# Nanobody mutations against a Hyphomonadaceae HNH endonuclease

The target is an HNH endonuclease from Hyphomonadaceae, possibly a single domain of it.

Target sequence: MSGSKHRNRLPHAWFQSLWTKQDGHCAICGEPMPNSRFETPHANVWKKQRPTFDHIIPKSKHGDDKIENLQLAHAICNKTKGNRL

Starting nanobody, numbered sequentially along the chain: DVQLVESGGGSVQAGGSLRLSCAASGRTFSIYDIAWFRQAPGKEREFVVAIRWFDGRASYADSVKGRFTISVDNAKDTVYLQMNSLKPEDTAVYYCAAESLEVPGDDDYHYWGLGTQVTVSS

Computed backbone of the complex, before any changes:
């Protein structure tokens, strides 16, 4: 027990920590995300629905790369948010 | 960005072993998984194995299952591919590739190494 919570703050463990905090749901749309390409029926579903890091405060507005400024979102949800002009 | 550098390639006789390394640098916190692909002359690039960065869960192509073993050392940001019982059919350029949690595009793997040659003589 005594090391695992501190290990979740190490950069390589950020994905699992956020995944657990969000119960596997996209922070943008609220729907579930697949945790493996083998959970999806086709490769194009994985490409759109796979989890990605989303910066809560965008880097363009000086948001940092710390876990507290990151959340998980579907690739397509994140891309749609970032493609606005 | 993530940079990937392969090493450990070389020539061995059939039945021999080699250990490949894929050293990652840059924004390695963003890696979801690392995969090895290989491409023999005149053939299409083929999937060999992938390993999930954070927990080490692996998935192998049938052609290498039981002969190849992949592992990750997160402290060194390095993936190892132990290749045993090598056959001439394993001769190829081996590439490591990373799927990134930061790239929301449609590609399967976003970062690629330049490859390392593996030659297995009979």
């Amino acid at each position: 027990m005594s090391g695992s919570k501190h290990r979740n703050r190490l950069p390589h463990a950020w994905f699992q920590s956020l995944w657990t905090k969000q119960d596997g749901h996209c922070a943008i749309c609220g729907e579930p995300m697949p945790n493996s390409r083998f959970e999806t029926p086709h490769a194009n579903v994985w490409k759109k629905q796979r989890p990605t890091f989303d910066h809560i405060i965008p880097k363009s507005k000086h948001g940092d790369d710390k876990i507290e400024n990151l959340q998980l979102a579907h690739a397509i949800c994140n891309k749609t948010k970032g493609n606005r002009l | 960005d993530v940079q990937l550098v392969e090493s450990g390639g070389g020539s061995v006789q059939a039945g021999g072993s080699l250990r490949l390394s894929c050293a990652a640098s840059g924004r390695t916190f963003s890696i979801y998984d690392i995969a090895w692909f290989r491409q023999a002359p005149g053939k299409e690039r083929e999937f060999v194995v992938a390993i999930r960065w954070f927990d080490g869960r692996a998935s192998y192509a049938d052609s290498v299952k039981g002969r190849f073993t992949i592992s990750v050392d997160n402290a060194k940001d390095t993936v190892y591919l132990q290749m045993n019982s090598l056959k001439p059919e394993d001769t190829a350029v081996y590439y490591c590739a990373a799927e990134s949690l930061e790239v929301p595009g449609d590609d399967d793997y976003h970062y690629w190494g330049l490859g390392t040659q593996v030659t297995v003589s009979s």

All structures and binding effects here are computed estimates that only experiments could confirm.

## Trial 1: R52→Y + F54→D

Q: Is the effect of R52→Y + F54→D on affinity enhancing, neutral or detrimental?

A: Detrimental, by prediction. In the binder's CDR2, a positive side chain becomes aromatic and an aromatic one becomes acidic. Neither this variant nor the starting design docks convincingly, so contacts cannot explain the decline. The start remains the running best.

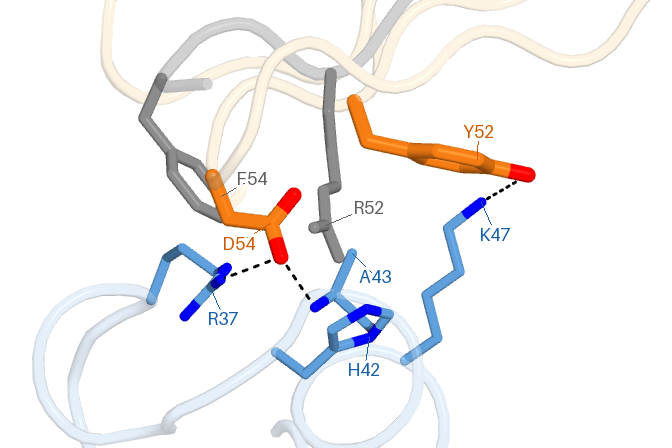
R52→Y + F54→D near target R37, H42, A43 and K47, with the old binder laid onto the new pose (old side chains gray, new ones orange, target residues blue). Dashes in these pictures mark polar contacts in a single prediction; the discussion ignores those that don't recur across predictions.

## Trial 2: L101→I + Y109→K

Q: How does L101→I + Y109→K look for binding?

A: Poor; predicted binding deteriorates. The pair shifts a branch point in one CDR3 side chain and replaces a ring with a positive charge in another. With no reliable placement on the target, neither can be singled out, and both are dropped.

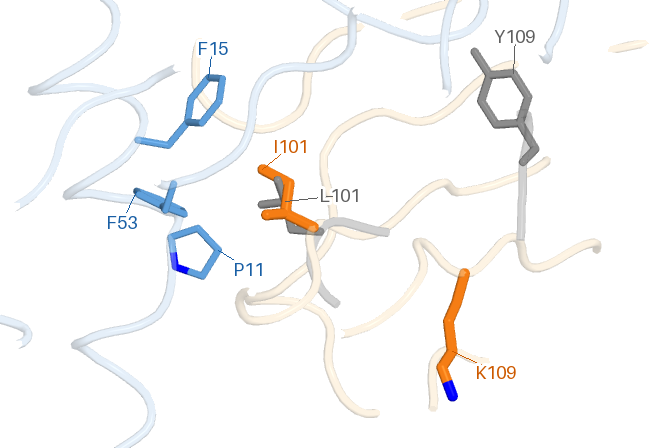
L101→I + Y109→K near target P11, F15 and F53, with the old binder superimposed on the new pose.

## Trial 3: F29→R

Q: Is the F29→R variant worth synthesizing for tighter binding?

A: No, it is predicted to bind worse. A hydrophobic CDR1 ring gives way to a flexible, charged chain. The docking stays too uncertain to show why that hurts, and the binder keeps F29.

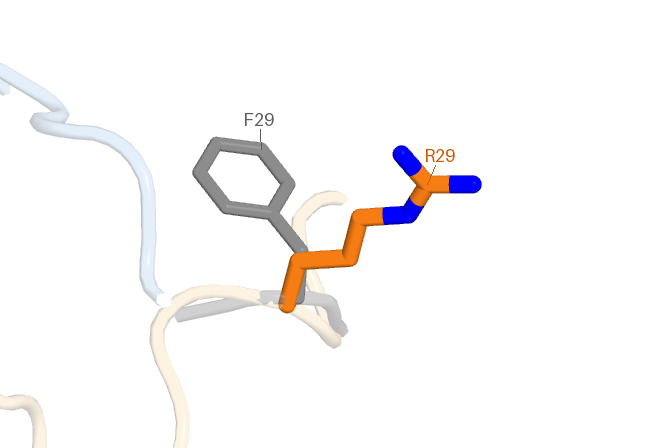
F29→R with the old binder laid onto the new pose and no target residue near enough to draw.

## Trial 4: D33→P + L101→K

Q: Does D33→P + L101→K make this binder stickier to the target?

A: No, it is expected to be less sticky. Proline constrains the CDR1 backbone, while lysine puts a charge at a hydrophobic CDR3 position. Either could be costly, but there is no trustworthy complex to consult. The start is still the running best.

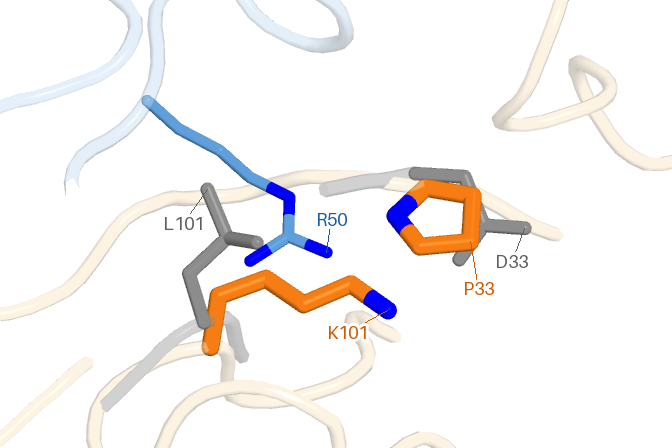
D33→P + L101→K near target R50, with the old binder overlaid on the new pose.

## Trial 5: D33→E + F54→Y

Q: Is the D33→E + F54→Y variant affinity-enhancing, affinity-reducing or neutral?

A: Affinity-enhancing in the model, and a credible pose now emerges. Binder E33 in CDR1 forms a salt bridge with target R37, and binder Y54 in CDR2 rests against F15 and Q16 on a target helix.

Glutamate's extra methylene may help its charge reach the arginine, while tyrosine keeps a ring for packing and adds a polar tip. The mutations arrive together, so neither earns the credit alone. Both enter the running best.

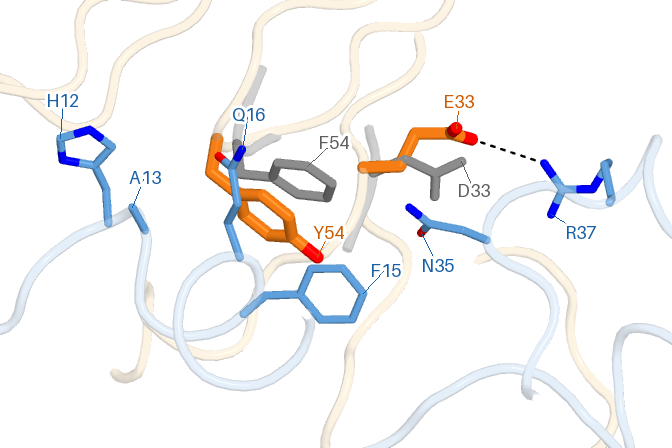
D33→E + F54→Y with target H12, A13, F15, Q16, N35 and R37.

## Trial 6: L101→V

Q: Would L101→V leave the binder binding any differently from the running best?

A: Yes, far more weakly, according to the prediction. Binder L101 in CDR3 packs against target F15, T52 and F53, and forms a backbone-to-backbone hydrogen bond with that F53, a strand residue. With valine, the pose is no longer dependable.

Valine is shorter and branches next to the backbone, so it probably cannot fill the same space. Being hydrophobic is evidently not enough, and leucine stays.

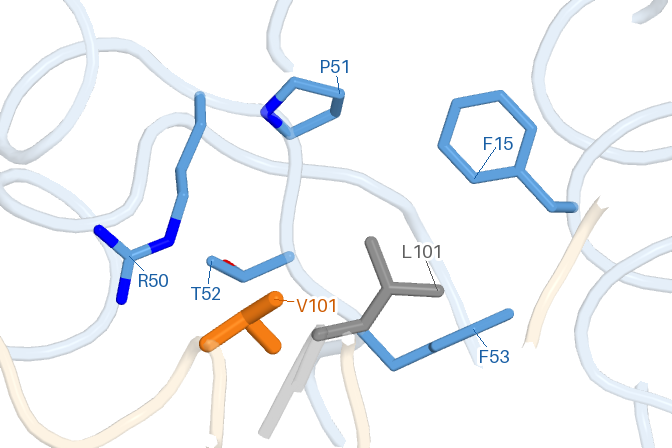
L101→V with target F15, R50, P51, T52 and F53.

## Trial 7: Y32→F

Q: Would you call Y32→F enhancing, neutral or detrimental for affinity?

A: Enhancing, as computed. Binder Y32 in CDR1 lies against target F15 and W46 and makes hydrogen bonds to target N35, including its backbone. Phenylalanine gives up those bonds, keeps both aromatic neighbours and packs against N35 instead.

A hydroxyl must shed water to enter an interface, and its bonds here may not repay that cost. F32 joins the running best.

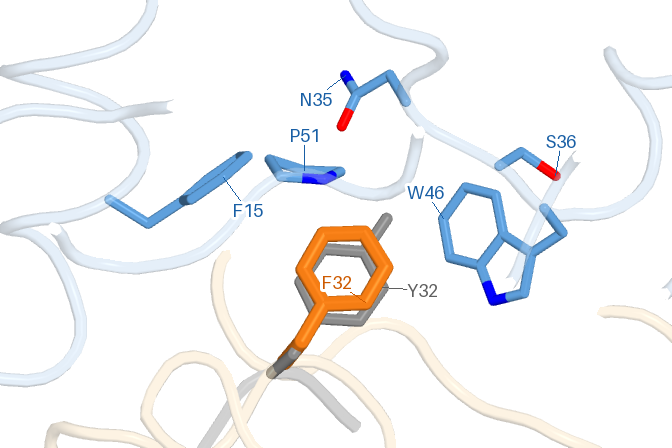
Y32→F with target F15, N35, S36, W46 and P51.

## Trial 8: Y54→R

Q: What is the binding outlook for Y54→R?

A: Very poor; modelled binding falls sharply. Binder Y54 covers target F15 and Q16, whereas the arginine variant finds no convincing placement. A flexible, charged chain is probably a poor substitute for a ring on this uncharged patch. Y54 is retained.

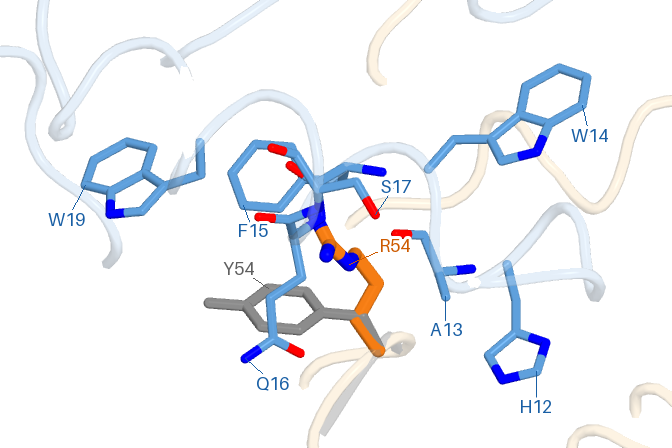
Y54→R near target H12, F15, Q16 and W19, with the variant laid onto the earlier design's pose.

## Trial 9: R52→V

Q: If the goal is tighter binding, is R52→V worth making?

A: No, it is predicted to bind far worse. Binder R52 in CDR2 hydrogen-bonds to the backbone of N35 in a target loop. Valine makes no lasting contact, and the salt bridge from binder D108 to target K47 also disappears.

Valine has neither arginine's reach nor its side-chain donors, and the second loss suggests that the disturbance spreads to CDR3. R52 stays.

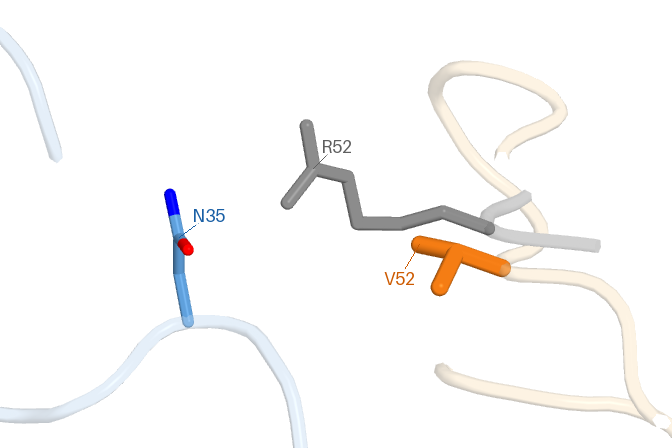
R52→V with target N35.

## Trial 10: Y109→W

Q: Does Y109→W make the binder stickier?

A: Yes, much stickier in the prediction. Binder Y109 in CDR3 hydrogen-bonds to target R37, while tryptophan packs against that arginine. A broad indole ring is well suited to lying along an arginine side chain.

Other CDR3 contacts change too. Binder P104 gains packing with target N78 and K79, and binder G105 gains a backbone-to-backbone hydrogen bond with target A75. Salt bridges from binder E99 to target R50 and from binder D108 to target K47 are lost. The benefit may therefore reflect a better seating of the whole loop. W109 is carried forward.

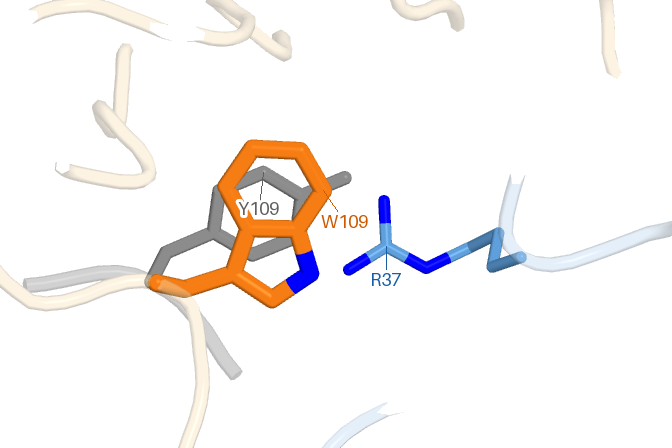
Y109→W with target R37.

## Trial 11: F29→L + L101→Q

Q: Is the F29→L + L101→Q variant affinity-enhancing, affinity-reducing or neutral?

A: Strongly affinity-reducing, by computation. Binder F29 sits against target P11, W14, F53 and D65, and binder L101 against target F15, T52 and F53. The variant has no reliable pose.

Removing a ring and adding a polar amide probably undermines the hydrophobic packing around target F53, although the two effects cannot be separated. Neither mutation is kept.

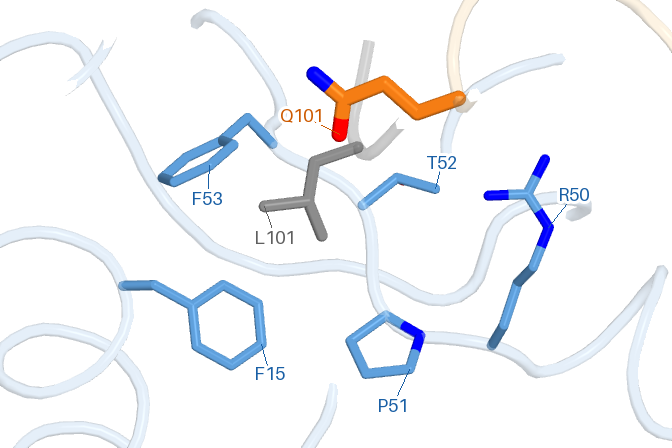
The L101→Q mutation with target F15, R50, P51, T52 and F53.

## Trial 12: A58→T

Q: Would A58→T change how the binder holds the target?

A: No, predicted binding is essentially the same. Neither alanine nor threonine at this CDR2 position keeps contact with the target, so the added bulk and hydroxyl appear to have nothing to engage. The running best keeps A58.

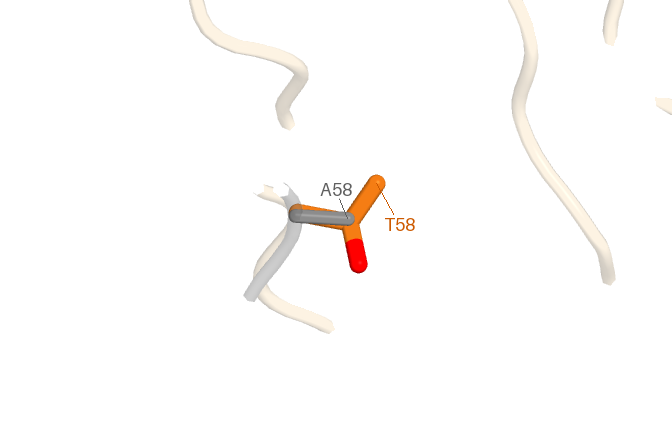
A58→T, with no target residue close enough to draw.

## Trial 13: E102→D

Q: How should E102→D be classified: enhancing, neutral or detrimental?

A: Neutral in the model. Binder E102 in CDR3 sits near another negative charge, target D65. The shorter aspartate avoids that encounter but only grazes target F53. The repulsion may be mild, or its relief may be offset elsewhere. E102 remains.

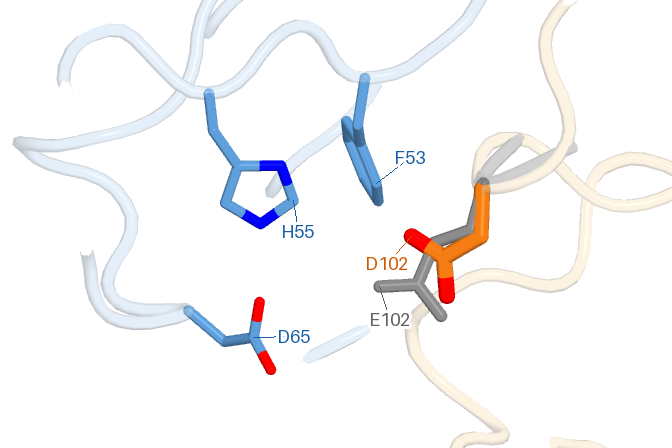
E102→D with target F53, H55 and D65.

## Trial 14: G105→W + W109→Q

Q: How does G105→W + W109→Q look for binding?

A: Poor; binding is expected to weaken. In CDR3, binder W105 packs against target K79 but lacks glycine's backbone bond to target A75. Binder Q109 gives up tryptophan's packing on target R37 and finds no steady partner. Binder P104 also loses target N78 and K79, and binder D106 loses target K48.

Bulk at 105 could displace the loop, and removing the ring at 109 could loosen it. The trial cannot apportion the loss, and both mutations are discarded.

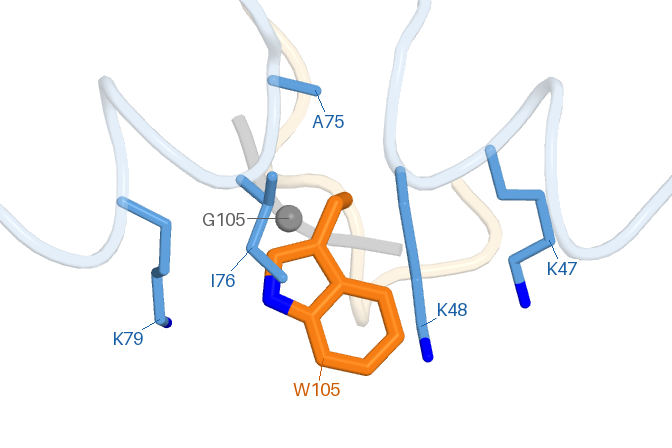
G105→W + W109→Q with target K47, K48, A75, I76 and K79.

## Trial 15: R57→H

Q: Is R57→H worth synthesizing in search of tighter binding?

A: Probably not; computed binding looks unchanged. Binder R57 in CDR2 only brushes target N35 and S36, and histidine makes no persistent contact. So marginal a touch seems to contribute little. The running best is unaltered.

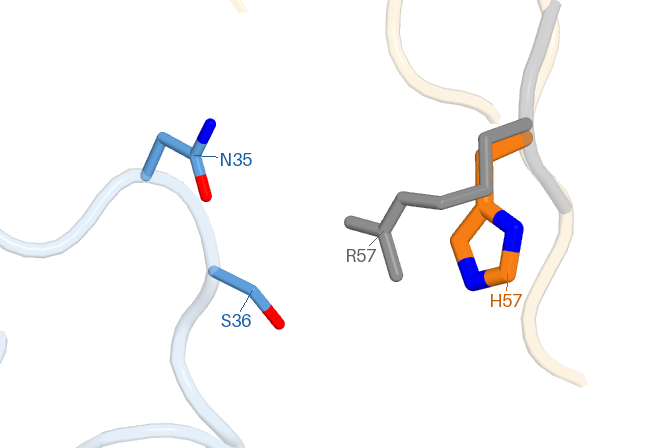
R57→H with target N35 and S36.

## Trial 16: D106→N + D108→S

Q: Does D106→N + D108→S make the binder any stickier?

A: No, it is modelled as less sticky. In CDR3, binder N106 still packs against target K48, and binder S108 against target K47. However, the salt bridge from position 108 to target R37 becomes a hydrogen bond, and binder D107 loses its salt bridge with target R50.

Removing two negative charges probably weakens attraction to this arginine- and lysine-rich surface, though their shares are unknown. Both aspartates stay.

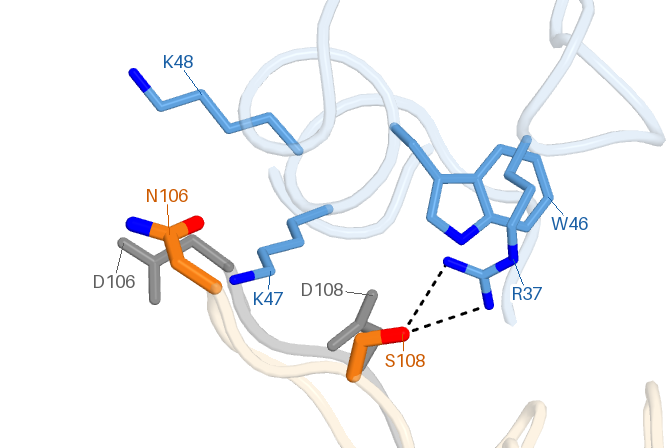
D106→N + D108→S with target R37, W46, K47 and K48.

## Trial 17: Y54→Q

Q: Is the Y54→Q variant affinity-enhancing, affinity-reducing or neutral?

A: Affinity-reducing, by prediction. Unlike tyrosine, binder Q54 hydrogen-bonds to the backbone of target H12 and packs against H12 and A13. It keeps target F15 but loses Q16. Nearby, binder R52 gains a hydrogen bond to target N35, while binder W53 loses its packing on target H12.

The new bonds apparently do not make up for the lost aromatic packing. As with arginine, a flexible chain fares worse here than tyrosine, so Y54 stays.

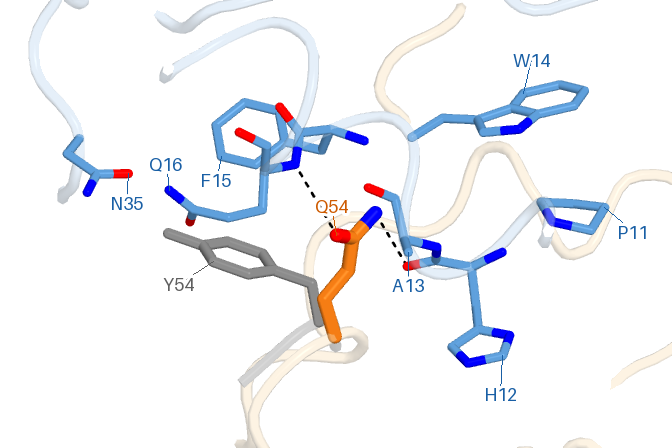
Y54→Q with target P11, H12, A13, W14, F15, Q16 and N35.

## The overall best design

The best design comes from trial 10 and carries Y32→F + D33→E + F54→Y + Y109→W. It is predicted to bind far better than the start, with moderate confidence in the modelled interface.

Its sequence: DVQLVESGGGSVQAGGSLRLSCAASGRTFSIFEIAWFRQAPGKEREFVVAIRWYDGRASYADSVKGRFTISVDNAKDTVYLQMNSLKPEDTAVYYCAAESLEVPGDDDWHYWGLGTQVTVSS

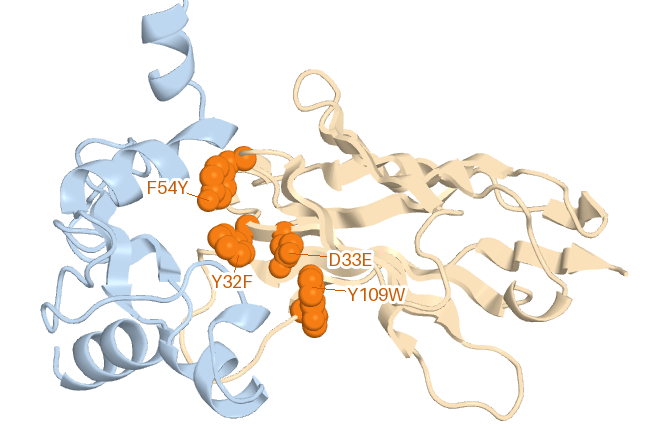
The whole final complex, with the target pale blue, the binder pale orange and the side chains that differ from the start as orange spheres.

## What this target wants from a binder

The predictions favor close hydrophobic packing around target F15, W46 and F53. On the binder, that means phenylalanine at 29, phenylalanine over tyrosine at 32, tyrosine at 54 and leucine at 101, whose backbone also pairs with the target's strand.

They also favor acidic side chains facing the target's arginines: binder E33, E99 and D108 at R37, and binder D107 at R50. Binder W109 adds a broad ring against target R37, R52 reaches the backbone of target N35, and P104 and G105 fit against the helical stretch around target A75 and K79.

The computed results argue against shortening binder L101, replacing Y54 with a flexible polar or charged chain, or swapping R52 for a small hydrophobic residue. They also disfavor neutralizing D106 and D108 together, or combining bulk at 105 with loss of the ring at 109. The substitutions tried at binder positions 57, 58 and 102 make little predicted difference.